# Designing a minibinder for a Nonomuraea typhae cupin

The target is a cupin domain-containing protein from Nonomuraea typhae.

Target sequence: MTREPSDVQILNVDEVEPVEVVPGIVRRRLPATPWARGWMYDFAPGAEWPEEDVHESEERYYVVSGEFIDRGERLGPGSYVVFAPGSRHRPRTETGARMLGITILAPRT

Starting binder: QNSELYEELSEQLEEKLKGAKTEFEKVQIIVKFMEENIDKFDVEDFYEFFEDVFEEYFDGADDPMYRYGRRRFREVLRRLQ

Structure prediction before any mutation:
């Protein structure tokens, strides 16, 4: 019998301790599995990702609140974005915004 | 084997990282340290030393700051070759 850590993991993201990426951007680490990792990002008004981010895996995000400006698009709540491996972006916000990020993990080699 | 040098370099880097407040600041300190000390390493030792550094200070390959740092790491490594 293979025992996994748990077959259901439940938390309130607001109870997760944030890590400061840069002034104005914090990240909360959400439960991960061998197949995917999750992140919650909060950007303060005027915040911008510090450098162009280049994805090595499939990445997705869902805009929970506020508006992101990313790759020439204005992305409000409910926006769902899928990035292929090799994609590039540098998200920012004028208003402040929150996104749920998901990384789809490649099998280990 | 220059293990005494690498232990000293590890201590120097650790001291520089004590003041880092953000993940981005940590990665910038590490990259600068790689560039300042590149000529103290051959290719194999550079790879091994800094691979351990990135694994120690970041939360794996899906961390955006880890990815940024790894990209800069590969750029510096190419200069040795």
């Amino acid at each position: 019998m293979t025992r996994e850590p748990s077959d259901v993991q439940i938390l309130n993201v607001d109870e997760v301790e944030p890590v400061e990426v840069v002034p104005g951007i914090v990240r909360r680490r959400l439960p991960a599995t061998p197949w995917a990792r999750g992140w919650m990002y909060d950007f303060a008004p005027g915040a911008e990702w510090p450098e162009e981010d280049v994805h090595e895996s499939e990445e997705r995000y869902y805009v929970v609140s506020g508006e992101f400006i990313d790759r020439g698009e204005r992305l409000g709540p409910g926006s769902y974005v899928v990035f292929a491996p090799g994609s590039r972006h540098r998200p920012r916000t004028e208003t402040g915004a929150r996104m749920l990020g998901i990384t789809i993990l490649a099998p280990r080699t | 084997q220059n293990s005494e040098l690498y232990e000293e370099l590890s201590e120097q880097l650790e001291e520089k990282l004590k003041g880092a407040k953000t993940e981005f600041e940590k990665v910038q300190i590490i990259v600068k340290f790689m560039e300042e000390n590149i000529d103290k390493f051959d290719v194999e030792d550079f790879y091994e030393f800094f691979e351990d550094v990135f694994e120690e200070y970041f939360d794996g390959a899906d961390d955006p700051m880890y990815r940024y740092g790894r990209r800069r790491f590969r750029e510096v490594l190419r200069r040795l070759q």

All structures and binding outcomes here are predicted from models of the complex, not measured.

## Helix 4 and the approach to helix 2

What does R71Y do in the binder's helix 4?

Prediction: The variant is inferior to the starting design by the score. R71 rests against target V54, whereas the tyrosine variant cannot be docked reliably. A flexible, positive side chain may better suit this acidic stretch of the target.

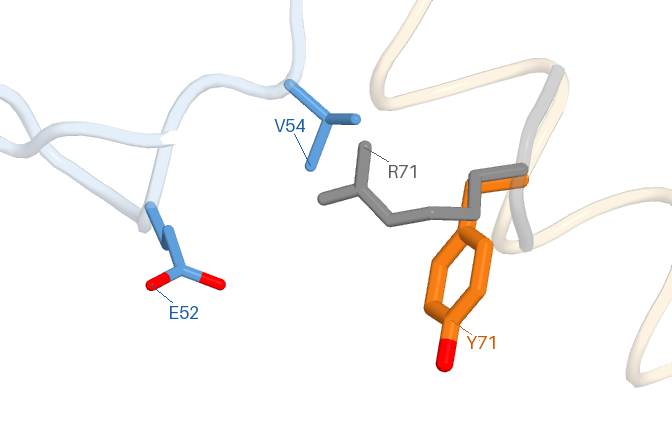
R71Y near target E52 and V54, with the old side chain gray, the new one orange and target residues blue. In every panel, a dashed line is a polar contact in that particular model; the discussion ignores those that don't recur across predictions.

How does E23R fare in helix 2?

Prediction: The modelled interface deteriorates. E23 lies against target V19 and forms a backbone-to-backbone hydrogen bond with target E20. Arginine leaves the binding pose uncertain, perhaps because target R27 repels it.

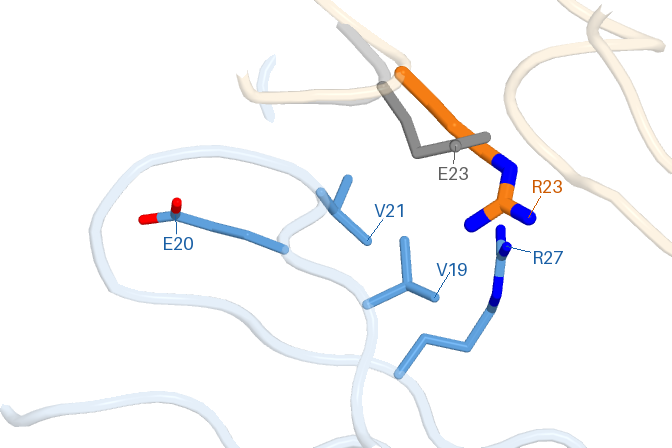
E23R overlaid on the earlier pose, with target V19, E20, V21 and R27.

What follows from T22N, in the loop before helix 2?

Prediction: The effect is positive, making this variant the current lead. Both residues pack against target E20, V21 and V22, but asparagine trades threonine's hydrogen bond to the V21 backbone for one to E20. Binder D62 also gains contact with target L105.

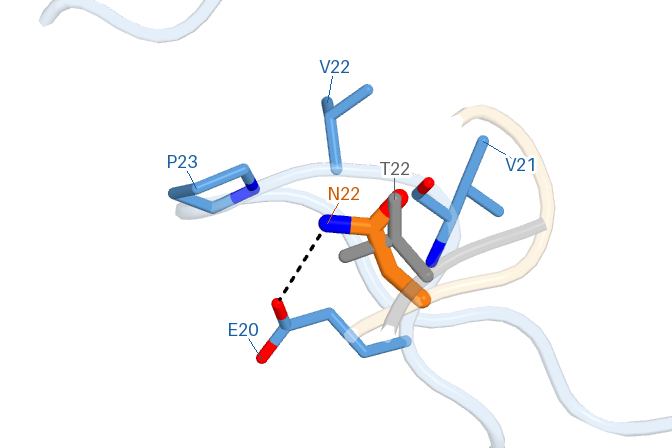
T22N beside target E20, V21, V22 and P23.

## The binder's loops and helix 2

Does A61Y, in the loop before helix 4, change anything?

Prediction: The score is essentially unchanged, and alanine stays. It only grazes target E56, and the larger tyrosine merely brushes target E56, S57 and L105.

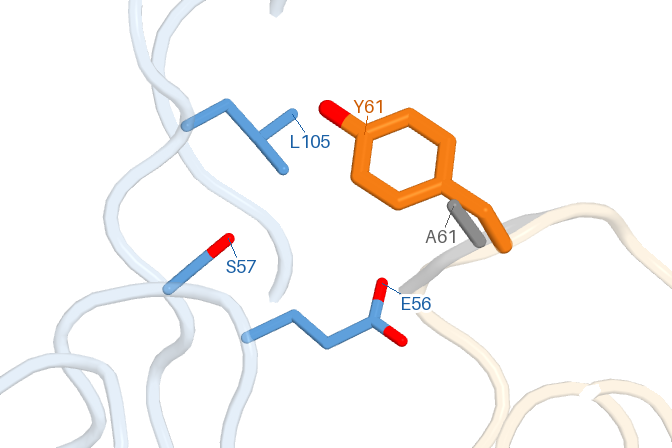
A61Y with target E56, S57 and L105.

What about the loop mutation K21Y?

Prediction: This variant is inferior to the current lead by the score. Lysine and tyrosine both make only glancing contact with target E20, so the contacts do not explain the difference.

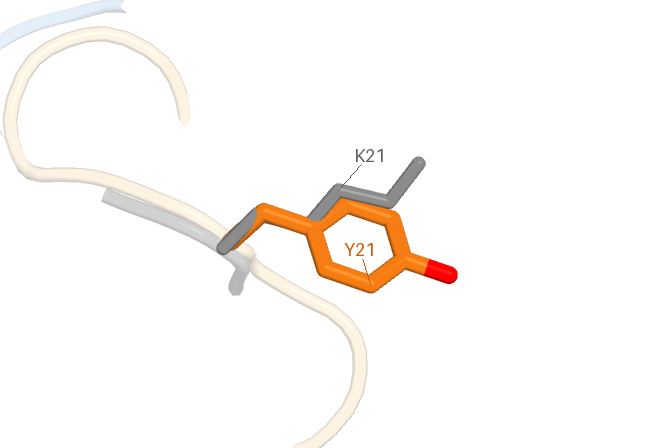
K21Y, with no target residue close enough to draw.

How does the complex respond to E23N?

Prediction: The mutation is predicted to destabilize it greatly. In the current lead, E23 adds a salt bridge with target R27 to its earlier contacts. Neutral asparagine cannot supply that charge pairing, and no dependable pose emerges.

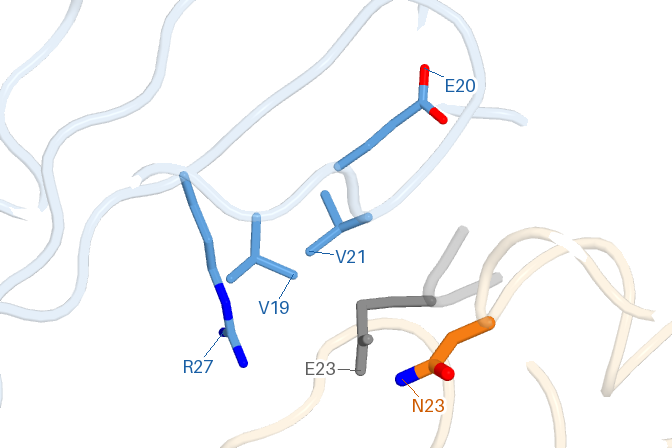
E23N with target V19, E20, V21 and R27.

What happens when E23D is combined with A61F?

Prediction: The modelled interface deteriorates sharply, and the binder's placement becomes uncertain. Aspartate keeps the charge but may be too short to reach target R27 as E23 does. Phenylalanine replaces an alanine that only skims target E56, but neither mutation is tested alone.

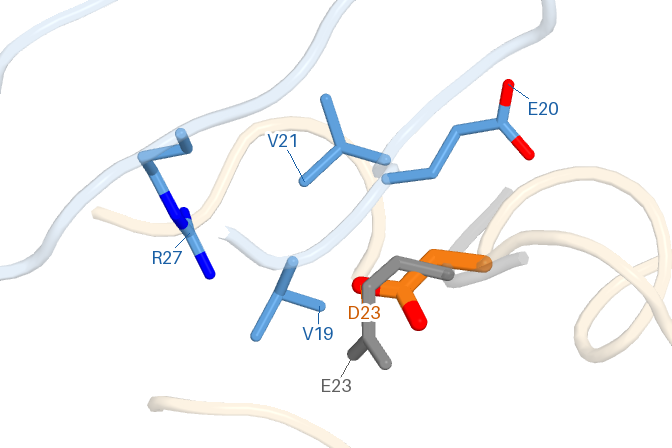
E23D with target V19, E20, V21 and R27.

## Helix 4 and its flanking contacts

What is the effect of R72Y in helix 4?

Prediction: It is predicted to stabilize the complex and is carried forward. Neither side chain holds a steady target contact here. Instead, binder Y68 gains hydrogen bonds to target W49 and the backbone of target E51 and E52, suggesting an indirect benefit through the helix's seating.

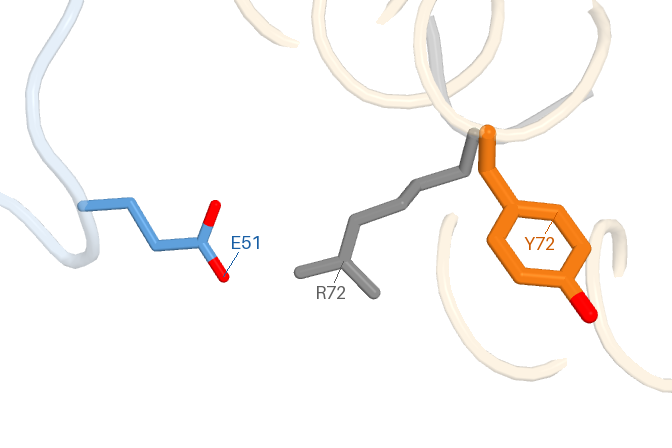
R72Y near target E51.

Does N22E alter the outcome?

Prediction: The effect is neutral, and N22 remains. Glutamate loses the hydrogen bond to target E20 and puts a like charge beside it, while packing shifts from target V21 to P23. This loop position seems to accommodate some variation.

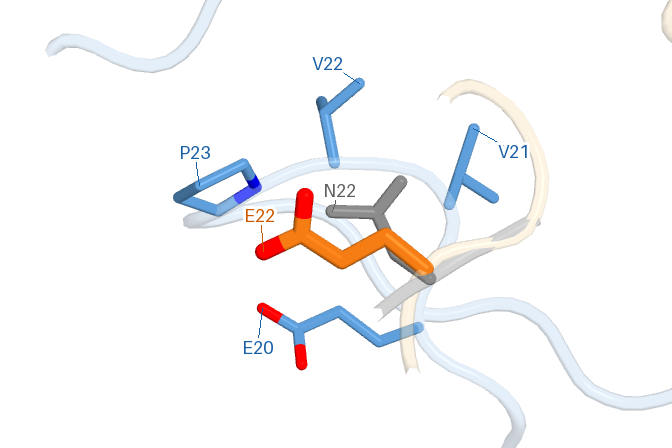
N22E with target E20, V21, V22 and P23.

How does M65N fare in helix 4?

Prediction: The effect is strongly negative. Methionine nestles against target V21 and W49, while the asparagine variant has no trustworthy pose. A short, polar amide is probably a poor match for these hydrophobic surfaces.

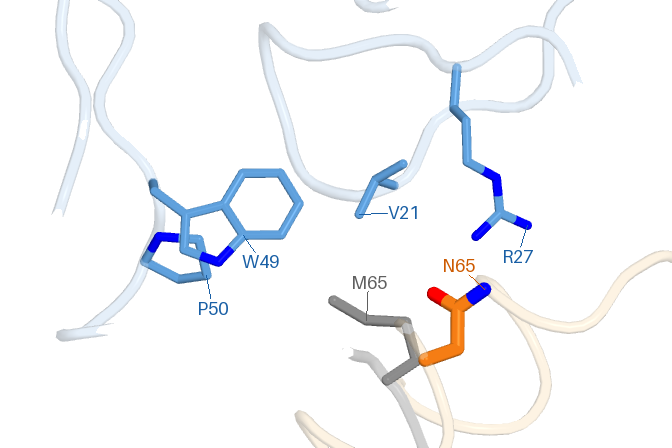
M65N with target V21, R27, W49 and P50.

What does R67L do in the same helix?

Prediction: The modelled interface deteriorates. R67 forms salt bridges with target D53 and E59, hydrogen-bonds to the target's V54 backbone and lies against its E56. Leucine only brushes V54, and binder P64, M65 and Y68 each lose a contact. This acidic pocket appears to need a long, positive side chain.

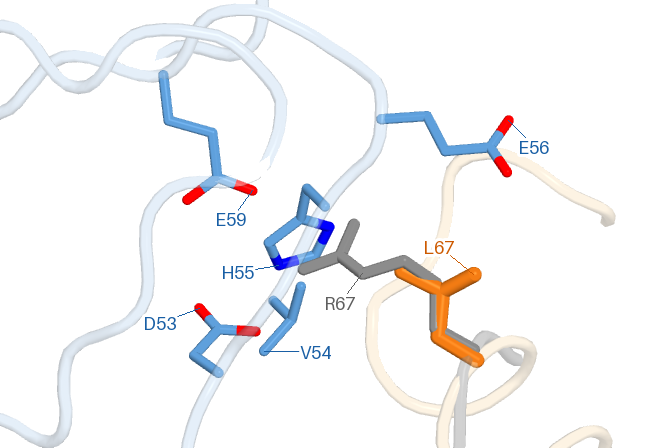
R67L with target D53, V54, H55, E56 and E59.

## Around the target's arginines

What comes of D63E, in the loop before helix 4?

Prediction: The variant is inferior by the score. The longer acid switches its salt bridge from target R27 to R29 and packs against target W39. Binder D62 ends up near the like charge of target E56, and binder Y68 loses its bond to the target's E52 backbone. The extra length may displace the loop.

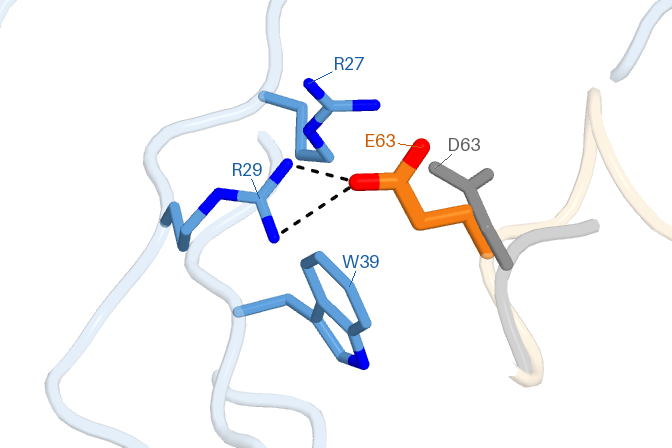
D63E with target R27, R29 and W39.

And D63I?

Prediction: This mutation is predicted to destabilize the complex severely. Isoleucine cannot replace aspartate's salt bridge with target R27, and the pose becomes unreliable. Together with D63E, this suggests that both charge and length matter.

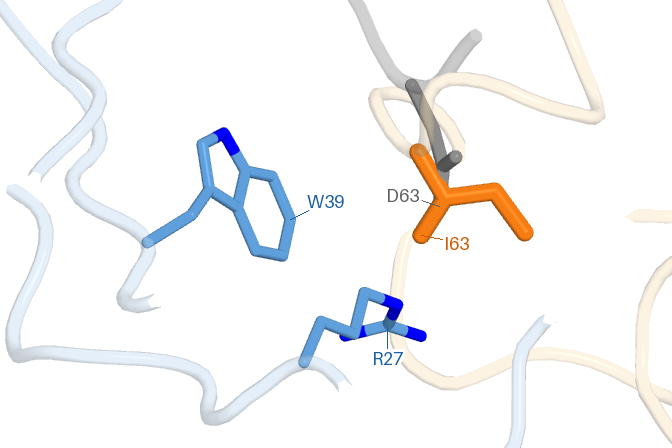
D63I with target R27 and W39.

How does E23A compare with the current lead?

Prediction: It is far inferior by the score. Alanine preserves the backbone hydrogen bond with target E20 but loses the packing on target V19 and the salt bridge with target R27. Binder R70 also loses its salt bridge with target E56. The backbone bond alone seems insufficient.

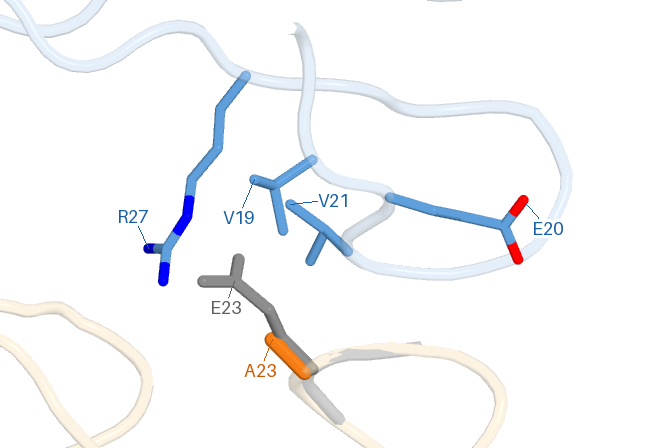
E23A with target V19, E20, V21 and R27.

What results from N22D together with E23I?

Prediction: The effect is strongly negative, with no reliable pose. Aspartate replaces a hydrogen-bond donor to target E20 with a like charge, and isoleucine removes the partner of target R27. The other variants make position 23 the likelier cause, though this pair cannot establish that.

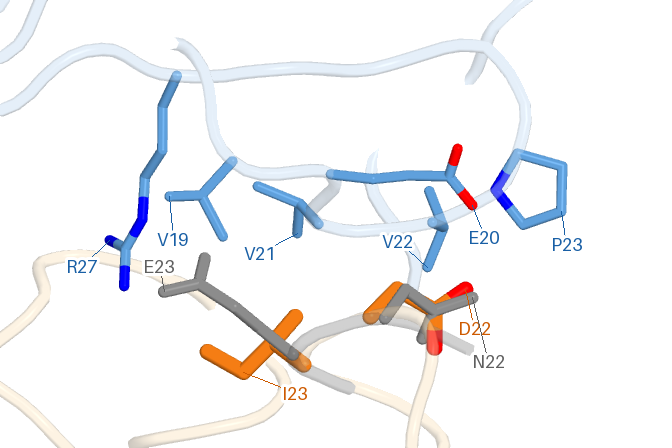
N22D and E23I overlaid on the earlier pose, with target V19, E20, V21, V22, P23 and R27.

What does the loop mutation D59G do?

Prediction: The modelled interface improves, and this variant becomes the current lead. D59 packs against target R29, R37 and W39 and forms salt bridges with both arginines, while glycine makes no lasting contact. However, binder D63 gains a salt bridge with target R29, and binder Y68 now packs against target D53. A more flexible loop may let these residues settle better.

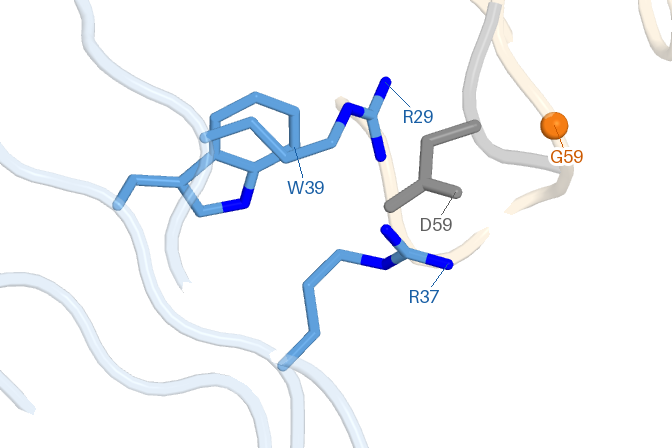
D59G with target R29, R37 and W39.

## Both sides of the interface

How does E23R fare in this background?

Prediction: The modelled interface deteriorates markedly, again without a dependable pose. Glutamate's contacts with target V19, E20 and R27 are still present in the current lead, and reversing its charge would turn attraction to R27 into repulsion.

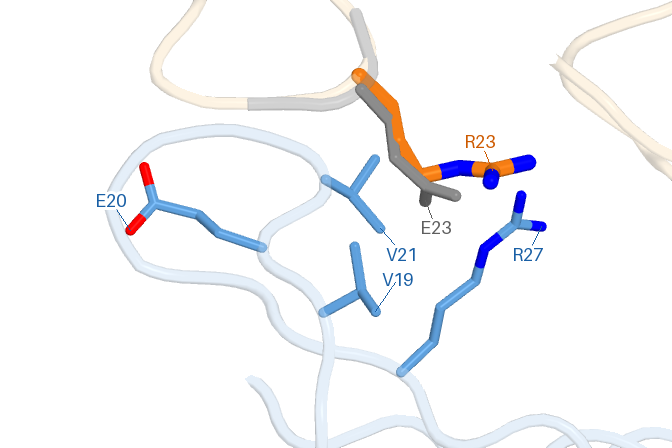
E23R overlaid on the earlier pose, with target V19, E20, V21 and R27.

What if N22T restores the original residue?

Prediction: The score is about level, so N22 is retained. Threonine keeps the packing and hydrogen-bonds to the target's V21 backbone instead of E20. Binder D63 loses contact with target W39, and binder Y68 with target D53. Asparagine's earlier advantage apparently depends on the rest of the design.

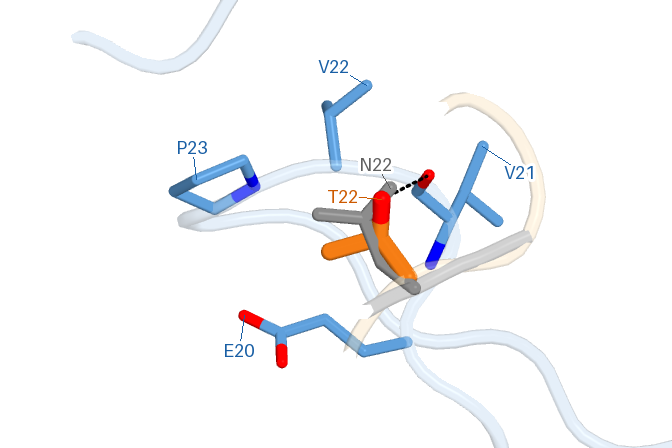
N22T with target E20, V21, V22 and P23.

What is the combined effect of D62G in the loop and Y68F in helix 4?

Prediction: The variant is superior by the score, and both mutations are kept. Position 62 exchanges a salt bridge with target R37 and contact with target L105 for a backbone hydrogen bond to target T103. The backbones of binder F58, G59 and G60 gain hydrogen bonds to R37.

F68 gives up tyrosine's hydrogen bonds and packs against target W49, P50 and E51 rather than E51, E52 and D53. Binder R67 loses its bond to the target's V54 backbone. Closer loop contact and aromatic packing may compensate, but neither mutation can be credited alone.

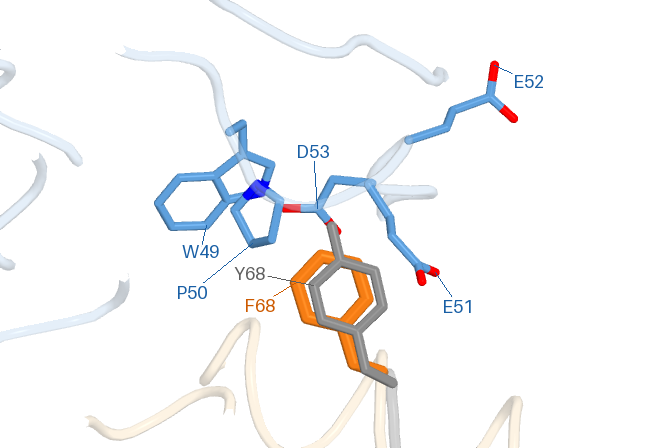
Y68F with target W49, P50, E51, E52 and D53.

## The complete interface

The best design carries T22N, D59G, D62G, Y68F and R72Y. It is far superior to the start by the score, and its interface is modelled with confidence.

Final binder: QNSELYEELSEQLEEKLKGAKNEFEKVQIIVKFMEENIDKFDVEDFYEFFEDVFEEYFGGAGDPMYRFGRRYFREVLRRLQ

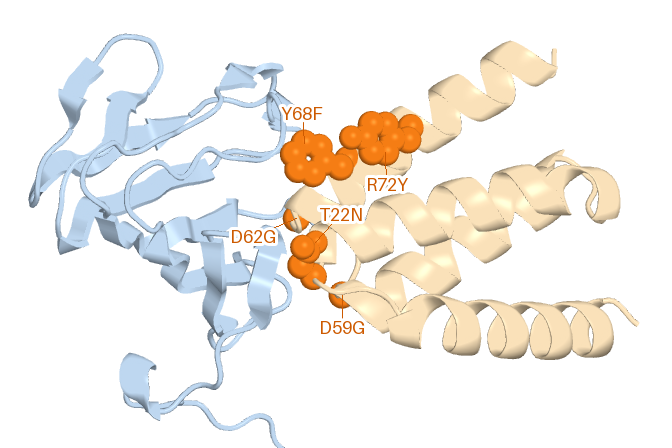
The final complex, with the target pale blue, the binder pale orange and the changed side chains as orange spheres.

Along the target's V19–V22 strand, the predictions favor glutamate at binder position 23, paired with target R27, and backbone hydrogen bonds from binder E23 and F24. Position 22 accepts asparagine, threonine or glutamate.

In the loop, they favor a short acid at 63, which pairs with target R27 and R37 in the final model. Glycine suits position 59 and, at least alongside F68, position 62, with the loop's backbone bonding to target R37 and T103.

In helix 4, they favor hydrophobic M65 against target V21 and an aromatic residue at 68 against target W49. Arginines at 67, 70 and 71 meet target D53 and E59, E56, and E51 respectively, and Y72 also contacts E51 in the final model.

The predictions argue against replacing binder E23, lengthening or neutralizing D63, putting a small polar residue at 65, and trading R67 for leucine or R71 or K21 for tyrosine.